The nanobody in this study covers a largely helical patch on an antibiotic biosynthesis monooxygenase from Actinomycetota, along with part of a neighbouring strand. The patch offers small and hydrophobic side chains flanked by glutamates. All structures and outcomes here are computed predictions, untested by experiment.

Target sequence: MATSLYARIHARPGHEQAVANLLATLAPAVQSEPGNLAFEPWRETDSAGTFFVYEVYADDEAFAAHLAAPHCEEFNTALAEHVTGGKSELTTLDALLETA

Starting nanobody: QVQLVESGGGSVQAGGSLRLSCAASGVTFSLDVMGWFRQAPGKQREFVAAIIVASGRAYYADSVKGRFTITRDNAKNTMYLQMDSLKPEDTAVYYCNAYELRRGRDYDEYWGQGTQVTVSS

Residues are numbered sequentially along each chain, not by an antibody scheme. At the start, the binder's Val33 (CDR1) and Ala50, Ile52 and Tyr59 (CDR2) cover the target's Ala64, Ala65, Ala68 and Pro70, while binder Ser55 hydrogen-bonds to target Glu61. Framework residues Phe37 and Phe47 lie against target Glu73, and CDR3 reaches the target's Phe63, Leu67, Glu73 and Leu90. Each step introduces two mutations into the best design so far.

What I52G+Y99F does in step 1 is reduce predicted binding. Before the change, the binder's Ile52 rests on target Ala64 and Ala65, and its Tyr99 contacts target Leu67 and hydrogen-bonds to Glu73. The variant cannot be placed reliably, so its contacts are unknown. Glycine removes a hydrophobic side chain and phenylalanine removes the bonding hydroxyl, and either loss could matter. The starting design is retained.

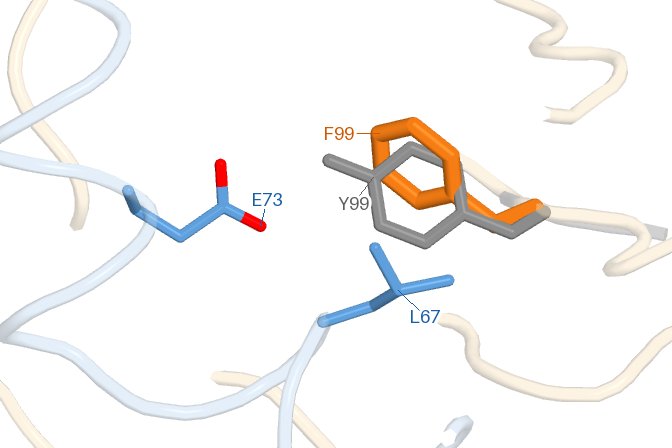
Y99F beside target Leu67 and Glu73, with the old side chain in gray, the new one in orange and target residues in blue. Dashes in these pictures mark polar contacts in a single prediction; some don't hold up in repeat predictions, and the text doesn't count them.

In step 2, L101I+R105V moves modelled binding upward. In CDR3, Leu101 touches only target Phe63, whereas Ile101 also reaches Ala64 and Leu67. Binder Arg105 only grazes target Thr92; Val105 settles against Leu5, Phe63, Leu90 and Thr92 and forms a backbone hydrogen bond with Thr92. Compact, branched side chains appear to suit this mostly nonpolar surface, although the two contributions cannot be separated. Both mutations are carried forward.

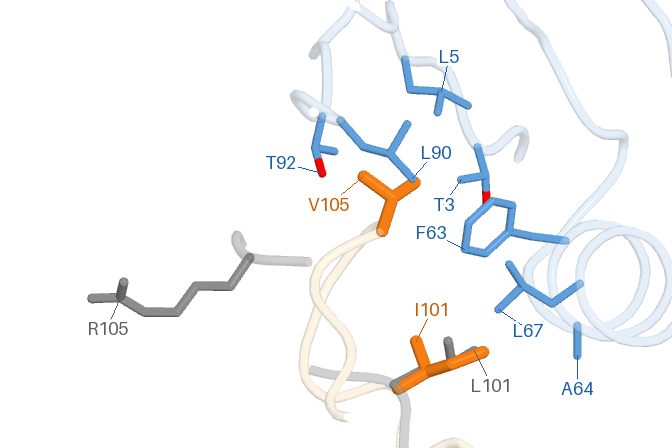
L101I and R105V with target Leu5, Phe63, Ala64, Leu67, Leu90 and Thr92.

Step 3 sets V33F+I101R against the best design so far, and the prediction is much weaker binding. The binder's Val33 had covered target Ala64 and Ala68, and its Ile101 had contacted Phe63, Ala64 and Leu67. No dependable pose emerges. A large ring may crowd the helix, and arginine would bring a charge into a hydrophobic patch. Neither mutation is kept.

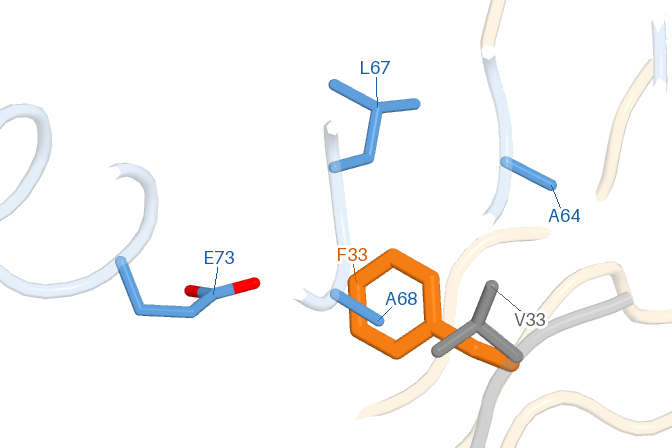
V33F near target Ala64, Leu67, Ala68 and Glu73.

The effect of Y99M+G104L in step 4 is a large drop in predicted binding, and the pair is discarded. Methionine cannot reproduce the hydrogen bond from binder Tyr99 to target Glu73. Binder Gly104 only brushes target Phe63 and Thr92, but leucine adds bulk there and may restrict the CDR3 backbone. With the variant's placement uncertain, both explanations are inferences.

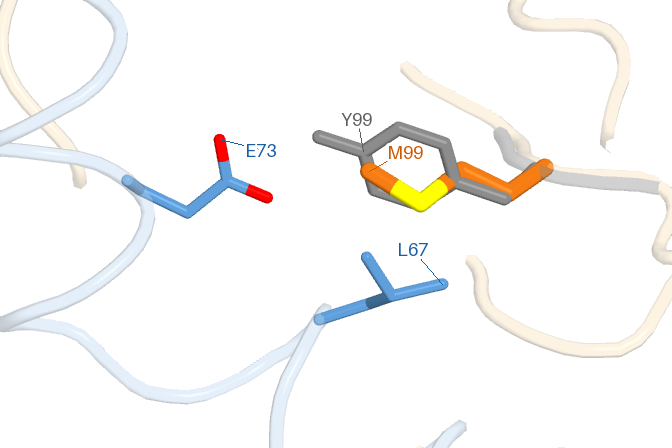
Y99M with target Leu67 and Glu73.

After I52M+V105L in step 5, modelled binding falls sharply. Binder Ile52 had contacted target Ala65, and Val105 had fitted among the target's Leu5, Phe63, Leu90 and Thr92. Both replacements are hydrophobic, yet the model finds no convincing complex. Shape may matter as well as hydrophobicity, since each trades a beta-branched side chain for a longer one. Both are dropped.

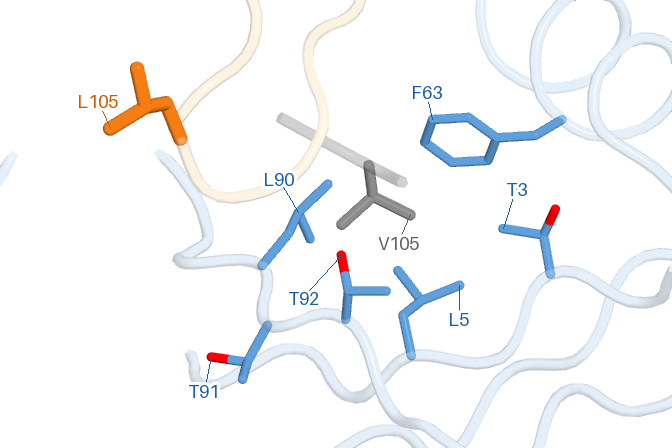
V105L among target Leu5, Phe63, Leu90 and Thr92.

Step 6 compares S55R+G104P with the best design so far: predicted binding is weaker, and that design stands. Arginine replaces the binder serine that hydrogen-bonds to target Glu61. It could in principle form a salt bridge, but the pose is too uncertain to show one. Proline at binder position 104, near target Thr92, removes a backbone NH and may constrain the loop unfavourably.

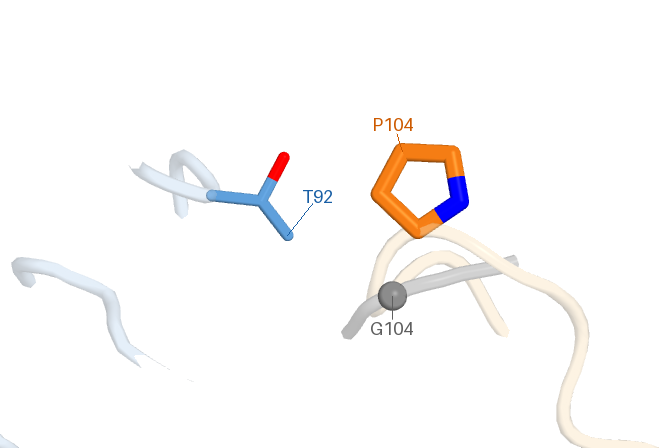
G104P beside target Thr92.

In step 7, I101V+Y107S lowers predicted binding and is set aside. The binder's Ile101 had spanned target Phe63, Ala64 and Leu67, and its Tyr107 had also leaned on Leu67. The variant has no reliable pose. Both mutations take nonpolar surface away from around target Leu67, a plausible reason for the decline.

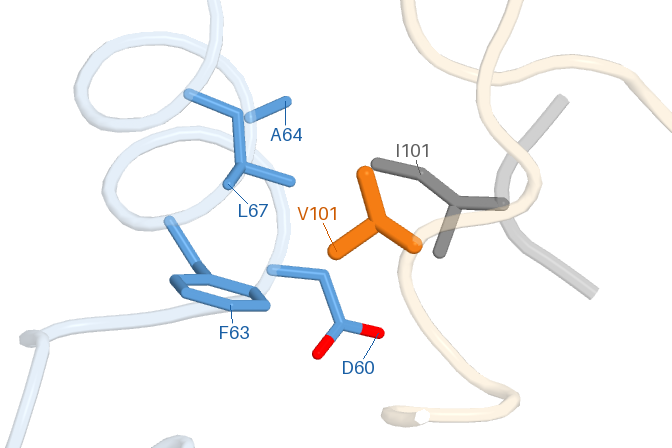
I101V with target Asp60, Phe63, Ala64 and Leu67.

With I52V+Y99K in step 8, modelled binding rises substantially. Binder Val52 touches both Ala64 and Ala65 of the target, where isoleucine had reached only Ala65. Binder Lys99 replaces the tyrosine's hydrogen bond to target Glu73 with a salt bridge and also contacts Leu67. Lysine seems well matched to this site, offering a hydrocarbon stem for the leucine and a positive tip for the glutamate, but the gain belongs to the pair. This becomes the best design so far.

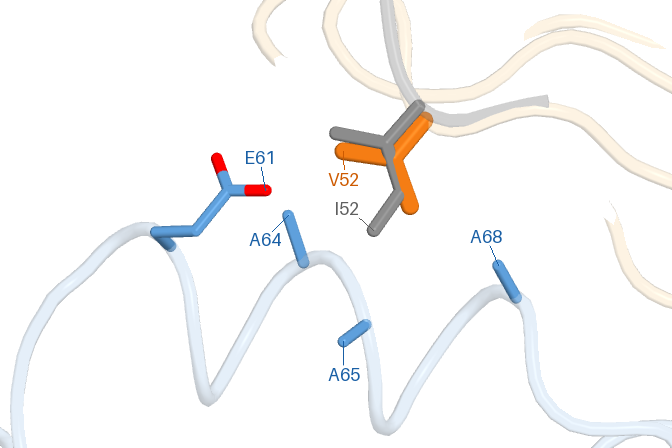
I52V facing target Glu61, Ala64, Ala65 and Ala68.

Step 9 tests F29S+D106N against the best design so far, and predicted binding is about equivalent. Binder position 29, in CDR1, has no persistent target contact with either residue. Asp106 in CDR3 has none either, and Asn106 only skims target Leu90. The interface gains little, and the mutations are not adopted.

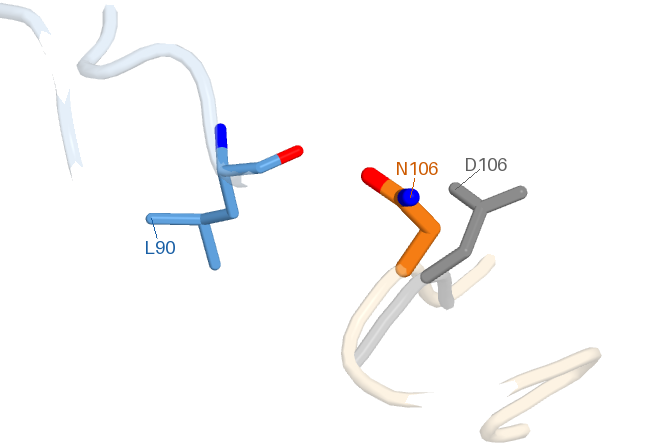
D106N near target Leu90.

What V33I+S55H does in step 10 is weaken predicted binding. Binder Ile33 keeps the contacts with target Ala64 and Ala68 and adds Leu67, but His55 merely rests against target Glu61, without the serine's hydrogen bond. Binder Val52 also loses target Ala65, and Ile101 loses Phe63. These losses seem to outweigh the added contact, and the variant is dropped.

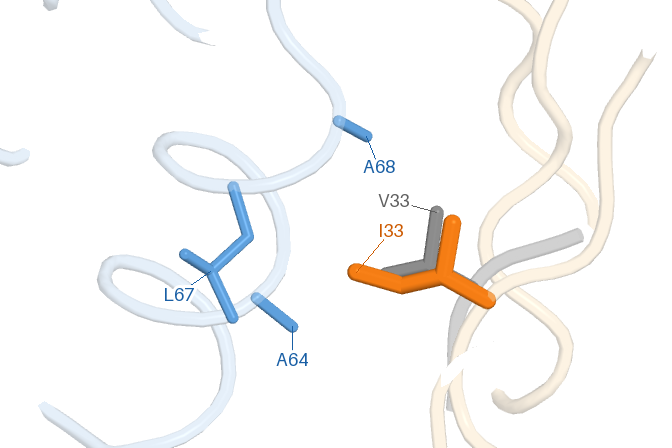
V33I with target Ala64, Leu67 and Ala68.

Following R57H+V105Y in step 11, modelled binding moves downward. Binder position 57, in CDR2, makes no lasting contact before or after. Tyr105 only grazes target Thr92, giving up the valine's backbone hydrogen bond and its contacts with target Leu5, Phe63 and Leu90. The ring probably does not fit where the valine sits. Neither mutation is retained.

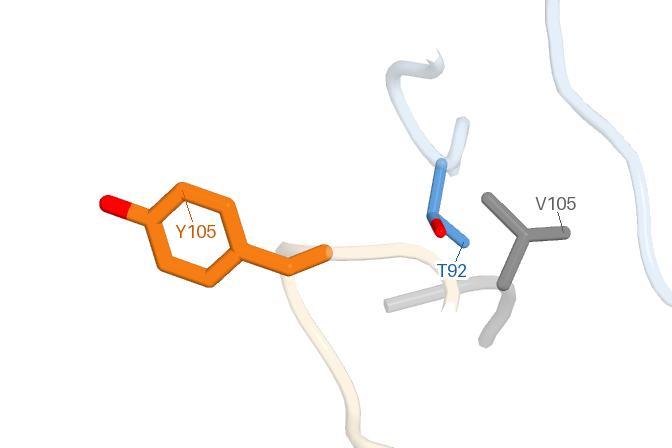
V105Y beside target Thr92.

In step 12, V33I+V52T is predicted to bind about as well as the best design so far, which stays in place. Binder Ile33 again adds target Leu67. Thr52 exchanges the valine's contacts with target Ala64 and Ala65 for a hydrogen bond to Glu61. Elsewhere, binder Gln44 gains target Thr77 and Tyr59 gains Ala65. The changes appear to balance, suggesting that Ile33 is tolerable and that His55 may have been the costlier mutation in step 10.

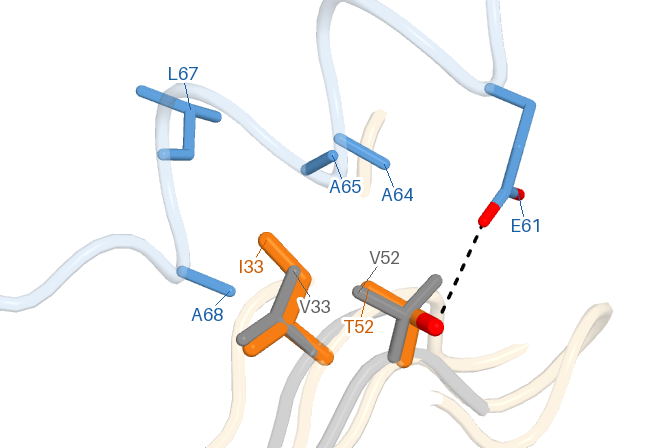
V33I and V52T with target Glu61, Ala64, Ala65, Leu67 and Ala68.

The effect of D106N+Y107P in step 13 is to strengthen predicted binding. Where binder Asp106 had no stable contact, Asn106 hydrogen-bonds to the target backbone at Ser88 and Leu90 and lies against Leu90. Pro107 preserves the tyrosine's contact with target Leu67. The rest of CDR3 rearranges its contacts: Arg103 forms a salt bridge with target Asp94 and Gly104 a backbone hydrogen bond with Thr92, while Val105 loses the target's Leu5, Phe63 and Leu90. Framework Gln44 gains target Thr77. Because D106N brought no gain alongside F29S in step 9, proline may be shaping the loop so that the asparagine can engage. Both mutations are carried forward.

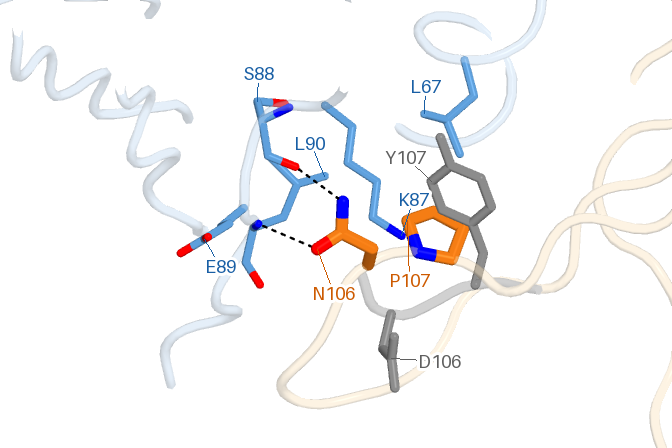
D106N and Y107P with target Leu67, Lys87, Ser88, Glu89 and Leu90.

After T28V+D32N in step 14, modelled binding moves neither up nor down. Both positions lie in the binder's CDR1. Residue 28 stays clear of the target, and residue 32 only brushes target Ala64 as either aspartate or asparagine. These peripheral changes are not kept.

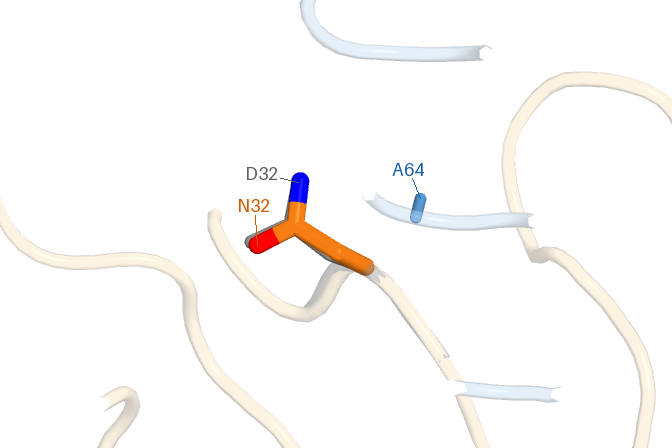
D32N near target Ala64.

Step 15 compares A58T+D108L with the best design so far: predicted binding is much the same. Neither binder position, 58 in CDR2 or 108 in CDR3, holds a steady target contact before or after. A salt bridge appears between binder Arg57 and target Glu61 without evident benefit, and the pair is not adopted.

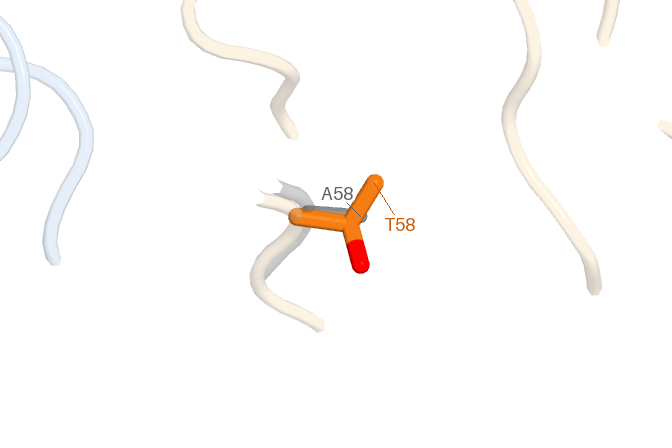
A58T, with no target residue close enough to be drawn.

In step 16, K99N+N106D greatly reduces predicted binding and is rejected. Binder Asn99, shorter and uncharged, loses both the salt bridge to target Glu73 and the contact with Leu67. Asp106 remains well engaged, forming a salt bridge with target Lys87, touching Glu89 and Leu90, and hydrogen-bonding to the Leu90 backbone. Binder Pro107 also gains target Leu90. Losing the lysine is therefore the likelier cause, although it is not tested alone.

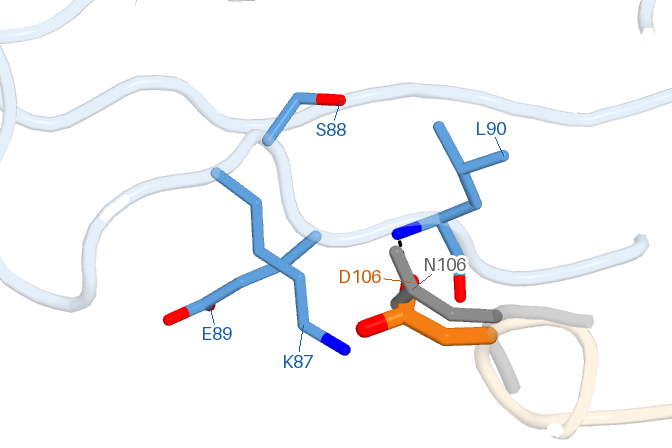
N106D with target Lys87, Ser88, Glu89 and Leu90.

With D32S+I101Y in step 17, modelled binding declines. Binder Ser32 loses a marginal contact with target Ala64, while Tyr101 touches the same target residues as isoleucine: Phe63, Ala64 and Leu67. Binder Val33 gains target Leu67, and Val52 loses Ala65. The contacts do not clearly explain the result, and neither mutation is kept.

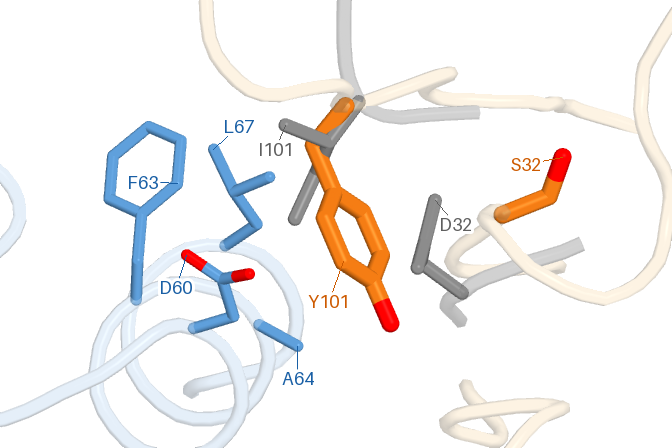
I101Y and D32S with target Asp60, Phe63, Ala64 and Leu67.

Step 18 sets D32E+Y59D against the best design so far, and binding is predicted to be weaker. Binder Glu32 grazes target Ala64 just as aspartate does. The ring of binder Tyr59 spans target Ala68, Ala69 and Pro70, whereas Asp59 reaches only Pro70. A short, charged side chain is probably a poor cover for this nonpolar stretch, and the variant is discarded.

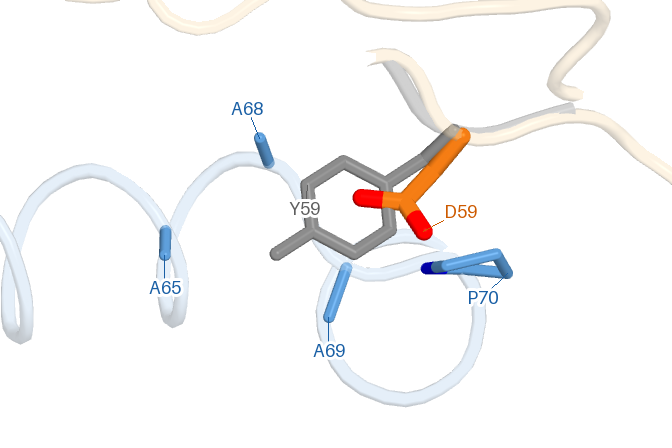
Y59D with target Ala65, Ala68, Ala69 and Pro70.

The best design overall is that of step 13, carrying I52V+Y99K+L101I+R105V+D106N+Y107P. It is predicted to bind far better than the starting nanobody, and its interface is modelled with confidence.

Final nanobody: QVQLVESGGGSVQAGGSLRLSCAASGVTFSLDVMGWFRQAPGKQREFVAAIVVASGRAYYADSVKGRFTITRDNAKNTMYLQMDSLKPEDTAVYYCNAKEIRRGVNPDEYWGQGTQVTVSS

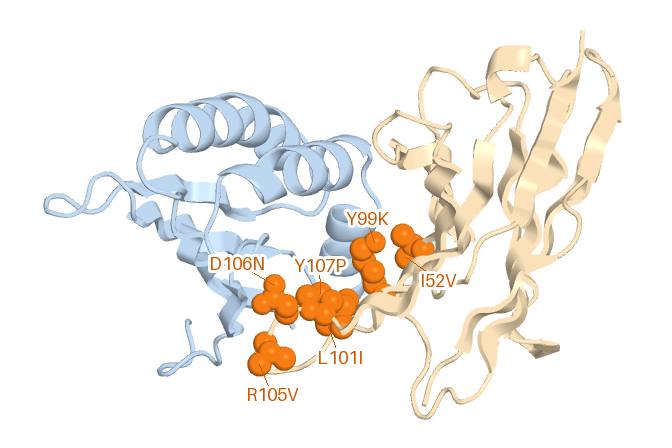
The final complex, with the target in pale blue, the binder in pale orange and the side chains that differ from the start as orange spheres.

For this target, the predictions favor compact hydrophobic residues over the helix bearing Phe63, Ala64, Ala65, Leu67 and Ala68, supplied by the binder's Val33, Ala50, Val52 and Ile101. They favor an aromatic cover for target Ala68 to Pro70, provided by binder Tyr59 and Phe47. The target's glutamates appear to need polar partners: a small hydrogen-bond donor at binder position 55 for Glu61, and a long, positive side chain at position 99 for Glu73. Along the target's strand and adjoining loops, the preferred CDR3 uses Asn106 to bond to the backbone of Ser88 and Leu90, Gly104 to bond to Thr92 and Arg103 to pair with Asp94, with Pro107 resting on target Leu67.

The predictions disfavor a residue at binder position 99 that cannot bond to target Glu73, as well as replacing Gly104, Ser55 or Tyr59 with the residues tried. They also disfavor large side chains at binder positions 33, 52, 101 and 105, and trimming position 52 to glycine or 101 to valine. The changes tried at binder positions 28, 29, 58 and 108 offer little. Because every mutation is made as part of a pair, these preferences for single positions remain inferences.